The target was a zinc finger DksA/TraR C4-type domain-containing protein from Anaerolineae.

Target sequence: MNAQIDLVHMLERLISQQKVLTEQIEMEKKKVMPSPSTNQNQVDLAYDHTYRNRHSSLLENLEGRLKSVNGALKRLEEGTYGLCTNCGKVILPERLEALPDAALCMDCQRKEENEHAF

Starting minibinder: PLTPEEMAKAVAKEMKKKSKITAADILKILRKSFTEVKLAPQPLPGQPPIFVAKSGDISLLGRPTGDKGSPFDFAVFSSKEFELLKVEIKFQ

All structures and binding effects described here came from computation, not measurement.

The first step made two mutations in the binder, P43E and F82Y. P43, in a loop, had rested against target G79, T80 and L83, and F82, on the fifth strand, against target Q18 and T22. The variant was predicted to be a weaker binder than the starting design, which remained the reference. It could not be placed reliably on the target, so neither mutation could be singled out.

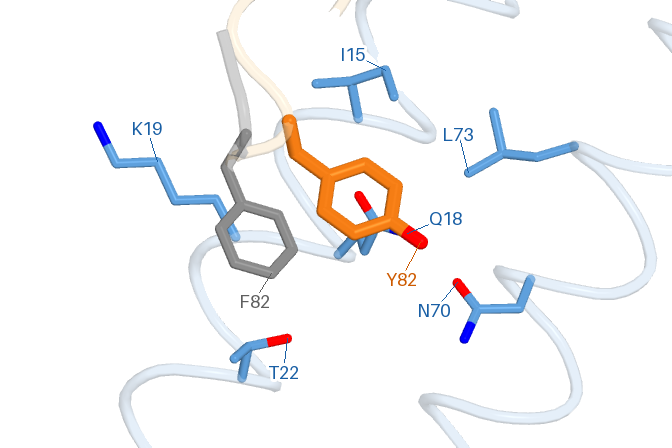
F82Y laid onto the earlier pose near target Q18, K19 and T22, with the old side chain gray, the new one orange and target residues blue. In every panel, a dashed line is a polar contact in that particular model; the description keeps to bonds found in a majority of the models.

Next came V52M, F82V and E88Y. V52 had grazed target E77, F82 lay against target Q18 and T22, and E88 had no lasting partner. Put simply, the trio made the modelled binder stick less tightly. No dependable pose emerged to explain why.

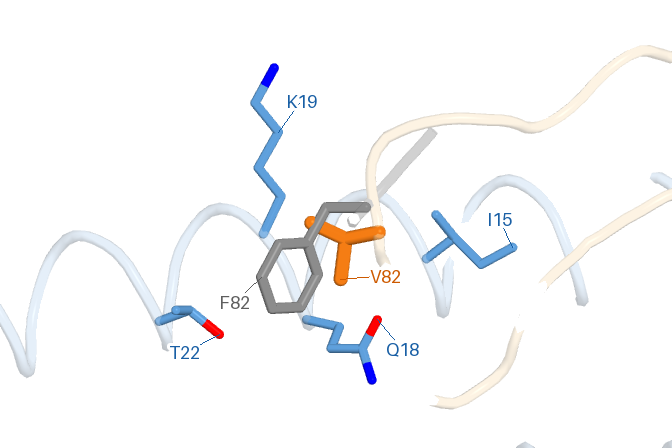
F82V beside target I15, Q18, K19 and T22.

The third step tried F82Y alone, adding a hydroxyl to the ring that met target Q18 and T22. Following this mutation, the binder was predicted to bind about as tightly as the reference, which was retained. The pose shifted, and the tyrosine kept target Q18 but lost T22. Since the hydroxyl was tolerated, P43E became the likelier culprit in the first step, perhaps because a charge suited the surface around target L83 poorly.

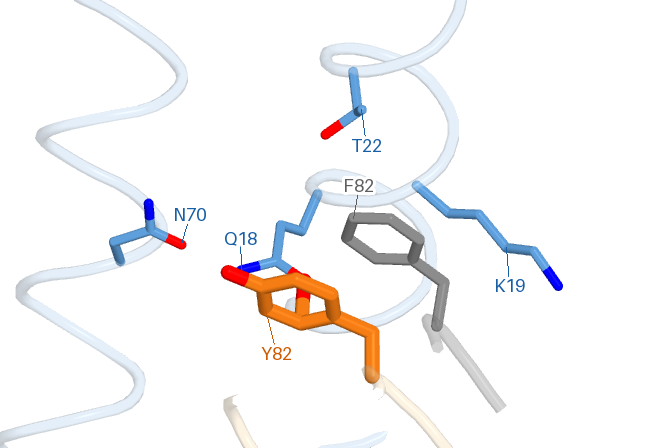
F82Y beside target Q18, K19, T22 and N70.

L44F and R63Y followed. L44, in a loop, had touched target I5 and G82, while R63, on the third strand, had no consistent contact. For this variant the predicted strength of binding grew, and it became the reference. F44 kept target I5 and reached V90, P93 and L96, and binder K38 gained a hydrogen bond to the backbone of target E78. Y63 found no regular partner. A larger ring covering a hydrophobic patch was a plausible explanation, although the two mutations were not separated.

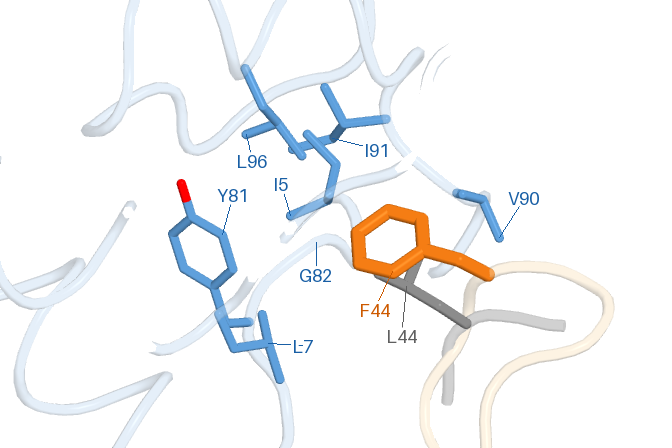
L44F among target I5, V90, I91 and L96.

The fifth step combined P41G, at a loop proline that skimmed target G79, with I50K, at a second-strand isoleucine that lay on target L7. With these mutations, the binder was expected to bind far less tightly. It had no trustworthy pose. Lysine may have put a charge against the leucine, and glycine may have loosened the loop.

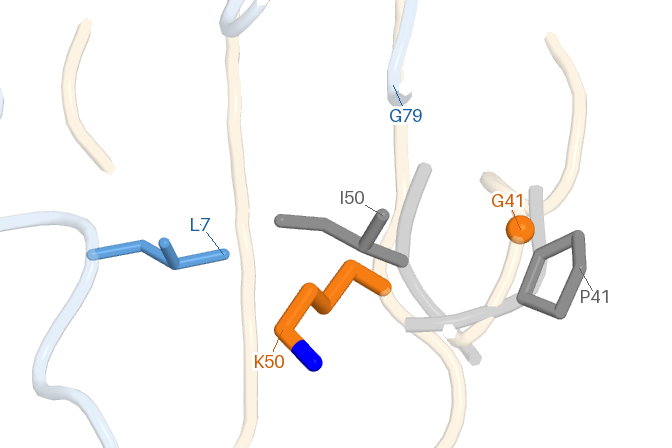
I50K and P41G with target L7 and G79.

S59K and F77I came next. S59 had hydrogen bonded to target E77, and the binder's F77 had leaned on target L11 and E77. Introduced together, they were a setback for predicted binding, and the complex was left uncertain. A lysine near a glutamate looks attractive, but it may have fitted less well than the short serine, or isoleucine may have failed to fill the ring's space.

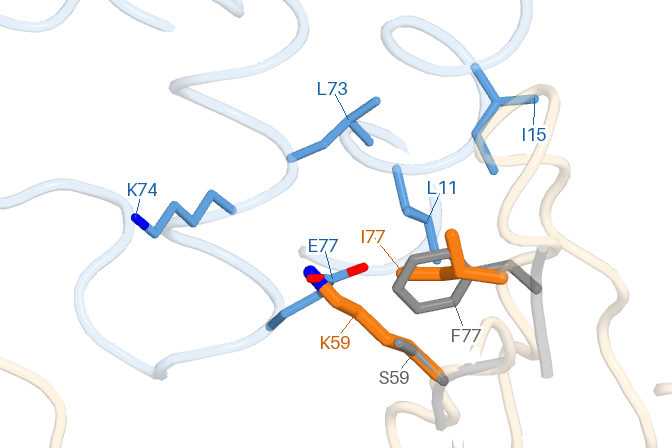
F77I and S59K laid onto the earlier pose near target L11, I15 and E77.

The seventh step paired F44Y with K86G. F44 had covered target I5, V90, P93 and L96, while K86, on the fifth strand, had touched target V8 and formed a salt bridge with E12. The variant was computed to be a weaker binder than the reference, with no clear placement. Glycine necessarily gave up the salt bridge and tends to destabilize strands, and a hydroxyl may have been unwelcome in the greasy patch.

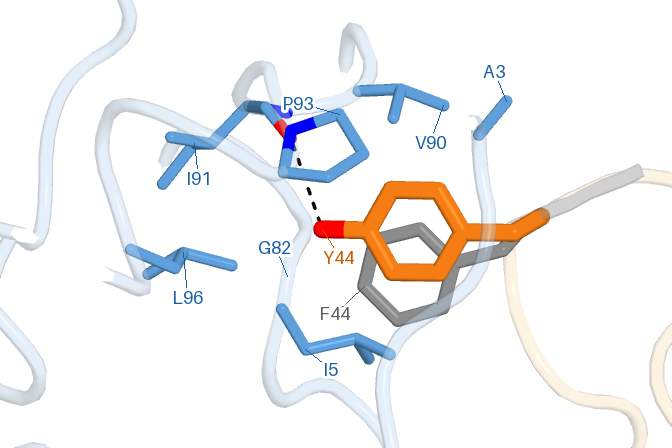
F44Y among target I5, V90, P93 and L96.

Q47M then changed a loop glutamine that only brushed target Q4. In short, it made the binder stick less tightly in the prediction. The methionine just reached target I5, while binder K86 lost its salt bridge with target E12 and binder P43 lost target G82. The cost may therefore have come through a small adjustment of the wider interface.

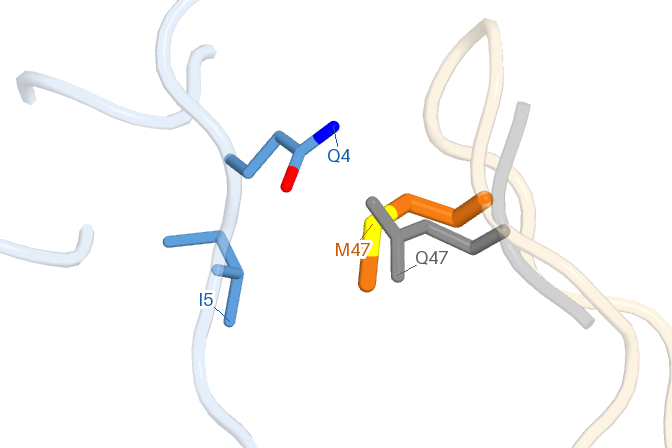
Q47M near target Q4 and I5.

L84K altered a fifth-strand leucine that sat against L11, E12 and I15 on a target helix. Following this mutation, the binder was predicted to bind less tightly, and no convincing pose was found. Despite the nearby glutamate, the site probably needed a nonpolar side chain to cover target L11 and I15.

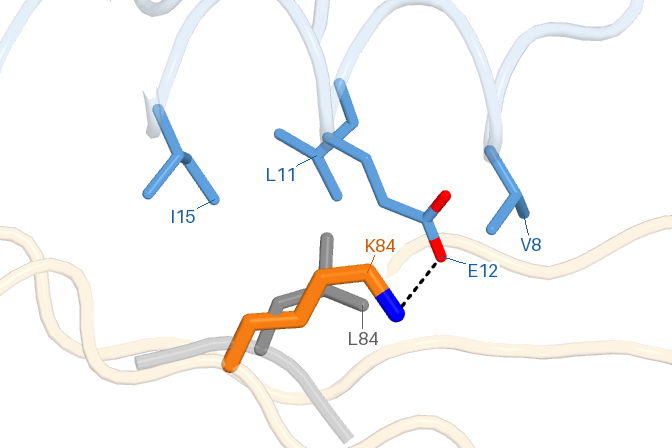
L84K beside target V8, L11, E12 and I15.

The tenth step changed three loop residues with K18Y, Q42N and S79T. The binder's K18 had no persistent contact, Q42 had lain against target L7, and S79 had grazed target Q18. Predicted binding strengthened, and all three were carried into a new reference. T79 now met target L73, whereas Y18 and N42 held no regular contact. Binder Q47 also gained a hydrogen bond to target Q4, and binder L61 traded target L76 for L11. Threonine's extra methyl may have helped, but its share was not isolated.

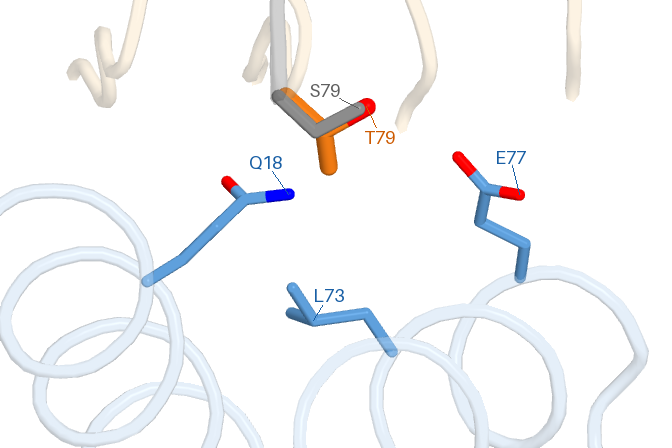
S79T near target Q18, L73 and E77.

L84I then swapped the leucine against target L11, E12 and I15 for its isomer. With L84I, the binder was expected to bind more tightly, and this became the reference. The partners were unchanged, so the contacts alone did not explain the gain. Isoleucine stays nonpolar, unlike lysine, and its beta-branching favors strands, so it may have held the same surface more steadily.

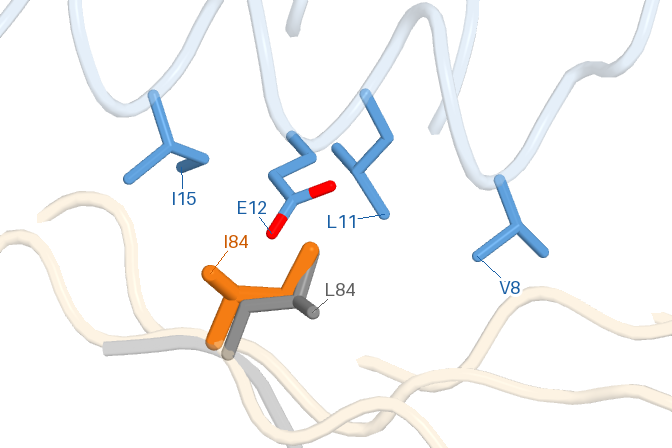
L84I beside target V8, L11, E12 and I15.

The twelfth step brought in L61Q, A75V and F77Y on the third and fourth strands. L61 had contacted target L7 and L11, A75 target V8, and F77 target L11 and E77. Together they were a large setback for predicted binding, and the binder's position became unreliable. Two polar groups around target L11 may have been costly, though crowding by the valine was also possible.

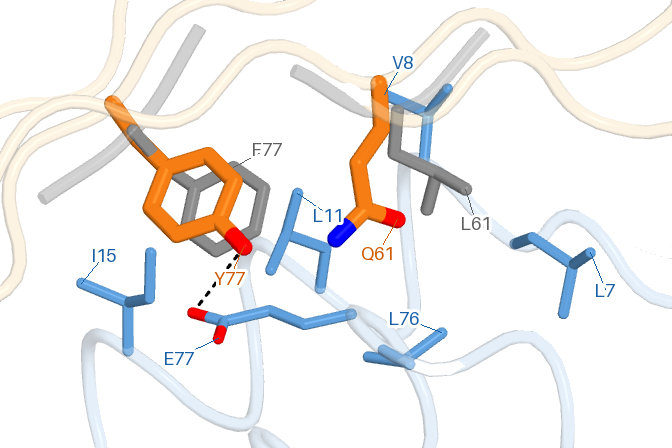
F77Y and L61Q near target L7, L11, L76 and E77.

F77M, I84T and K86W followed. Both F77 and I84 had touched target L11, I84 also met E12 and I15, and K86 had lain by target V8 while pairing with E12. This variant was predicted to be a far weaker binder than the reference and gave no credible pose. It removed a ring, made a nonpolar contact more polar and abolished the salt bridge, any of which could have mattered.

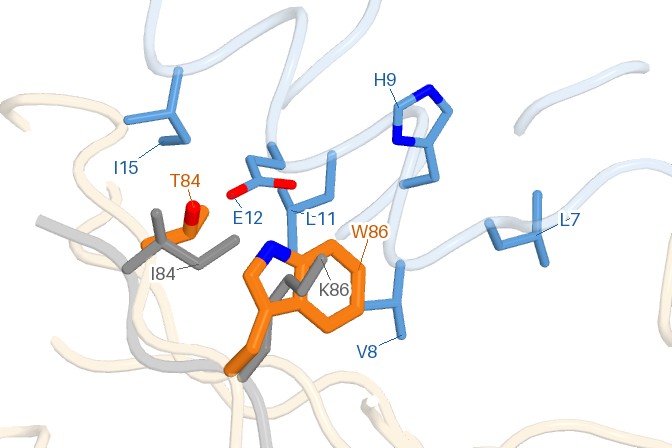
K86W and I84T laid onto the earlier pose near target V8, L11, E12 and I15.

T79I changed only the loop threonine resting on target L73. Put simply, it made the modelled binder stick more tightly, and it was adopted as the reference. I79 touched target L73, K74 and E77 and formed a hydrogen bond with target Q18 that involved the backbone. Binder Y63 gained a hydrogen bond to the backbone of target L7, although binder K54 came close to the like-charged target K74. The larger nonpolar side chain probably covered the leucine and the aliphatic stems of its charged neighbors better.

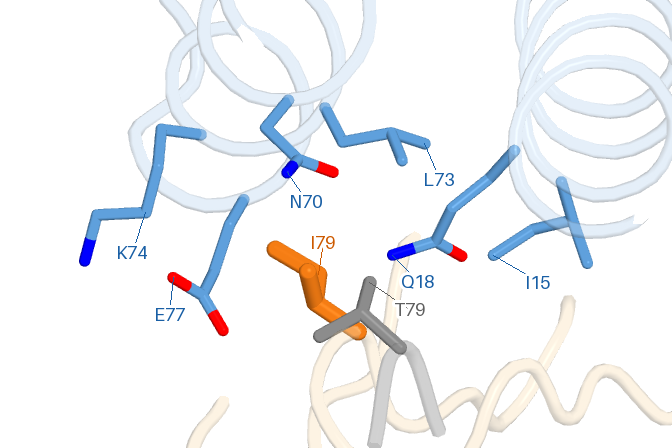
T79I among target Q18, L73, K74 and E77.

The fifteenth step combined A40F, N42Y and Y63R. A40 had skimmed target G79, and N42 target L7. Y63 by now lay against target L7 and V8, hydrogen bonding to their backbone and to target D6. Following these mutations, the binder was predicted to bind less tightly. F40 reached target E78 and G79 and Y42 met L7, but R63 only brushed D6, and binder F44 lost target L96. The new aromatic contacts apparently did not make up for what was surrendered, most visibly at position 63.

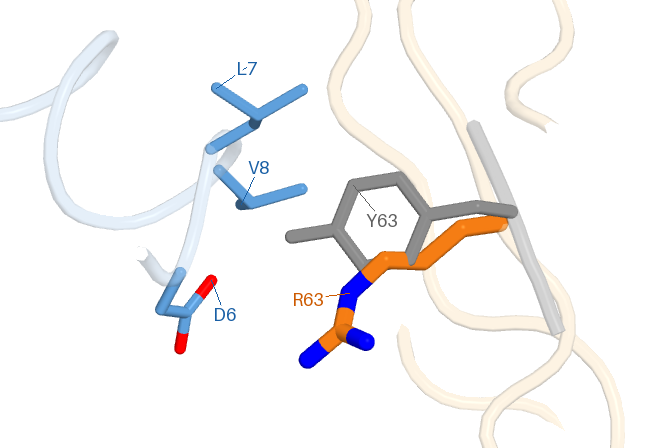
Y63R beside target D6, L7 and V8.

P4I and F82I came next. P4, in the binder's first helix, had no regular contact, while F82 lay against target Q18, K19 and T22. For this variant the computed strength of binding grew, and it became the reference. I4 remained uninvolved, I82 kept the same partners, and binder A75 lost target V8, so the contacts offered no clear explanation. Isoleucine may have suited the strand, but an indirect contribution from P4I could not be excluded.

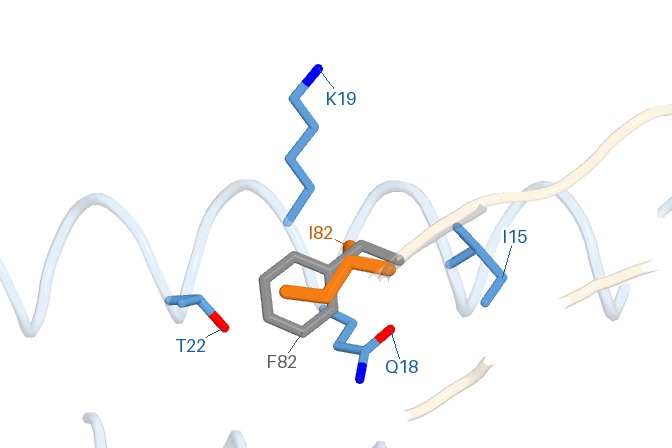
F82I beside target I15, Q18, K19 and T22.

K68D reversed the charge of a loop residue with no lasting contact to the target. With K68D, the binder was expected to bind far less tightly. The aspartate made no stable contact either, yet binder S59 lost its packing against target E77, Y63 its hydrogen bond to target V8, and I82 its contact with target T22. The effect was presumably indirect, through loop shape or overall charge.

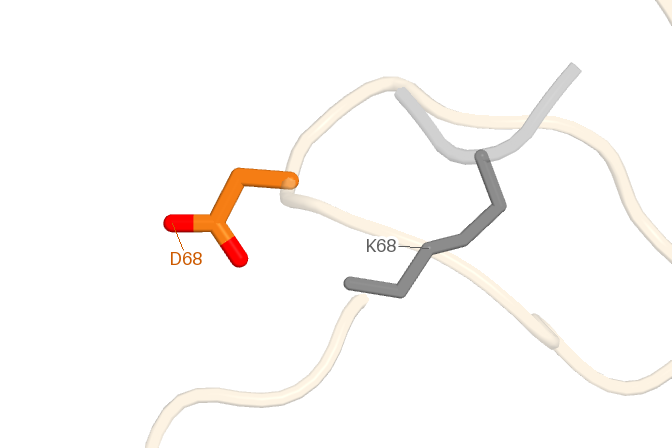
K68D, with the old binder laid onto the new pose and no target residue near enough to draw.

The eighteenth step made A40L, I79Y and I82T. A40 had grazed target G79, I79 had engaged target Q18, L73 and K74, and I82 had rested on target Q18, K19 and T22. The combination was a severe setback for predicted binding. The binder took a different pose, with L40 on target L11 and E12, Y79 on target I5, V90 and L96, and the threonine at 82 without a steady partner. These contacts reflected relocation, which suggested that the original fit had been spoiled.

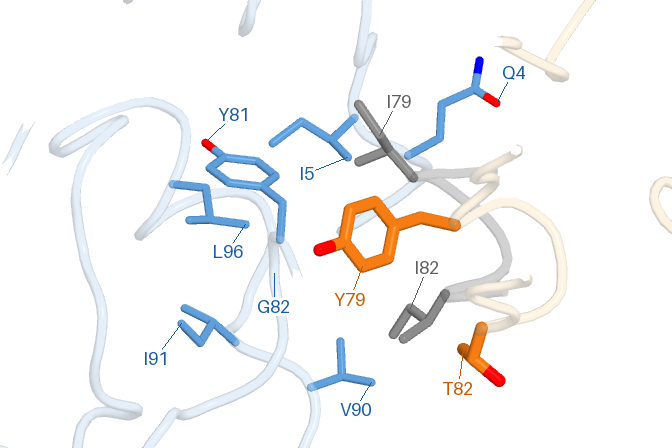
I79Y and I82T, with the old binder laid onto the new pose and target I5, V90, I91 and L96 drawn.

Q47L and I82L replaced the glutamine that hydrogen bonded to target Q4 and the isoleucine against target Q18, K19 and T22. The variant was predicted to be a weaker binder than the reference. L47 touched target Q4 but could not make the side-chain hydrogen bond. L82 lost target T22 while gaining a backbone-mediated hydrogen bond with K19, and binder I79 lost its bond to target Q18. Either the missing amide or the altered branching could have been responsible.

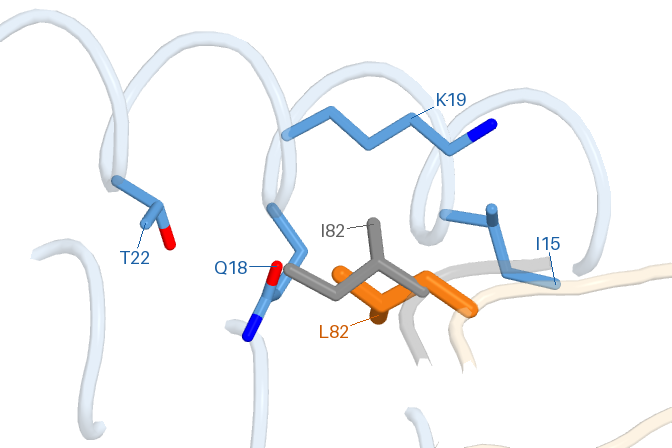
I82L beside target I15, Q18, K19 and T22.

The best design was therefore the one from the sixteenth step, carrying P4I, K18Y, Q42N, L44F, R63Y, S79I, F82I and L84I. It was predicted to bind far better than the start, with a confidently modelled interface.

Final sequence: PLTIEEMAKAVAKEMKKYSKITAADILKILRKSFTEVKLAPNPFPGQPPIFVAKSGDISLLGYPTGDKGSPFDFAVFSIKEIEILKVEIKFQ

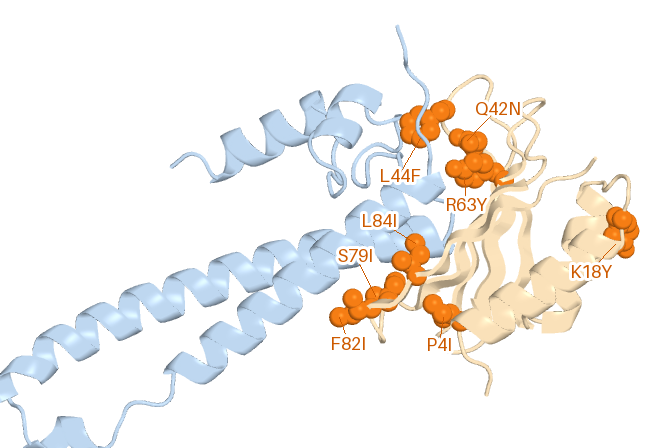
The final complex, with the target pale blue, the binder pale orange and side chains that differ from the start as orange spheres.

The predictions favored nonpolar cover for target L7, L11 and I15, supplied by binder I50, L61, F77 and I84. On either side, they favored phenylalanine at binder position 44 against target I5, V90, P93 and L96, and isoleucines at 79, against target L73 and K74, and at 82, against target Q18, K19 and T22. Of these, only the gains from isoleucine at 79 and 84 were isolated.

Around that core, the preferred design kept polar partners: binder K86 for target E12, K54 and S59 for target E77, K38 for the backbone of target E78, Q47 for target Q4, and Y63 for target D6 and the backbone of L7 and V8. The predictions argued against lysine at 84, methionine at 47 and aspartate at 68, even though that last position made no steady contact. Less directly, since those mutations came in groups, they discouraged giving up the salt bridge at 86, replacing the ring at 77, or adding polar groups at 43, 44, 50 and 61.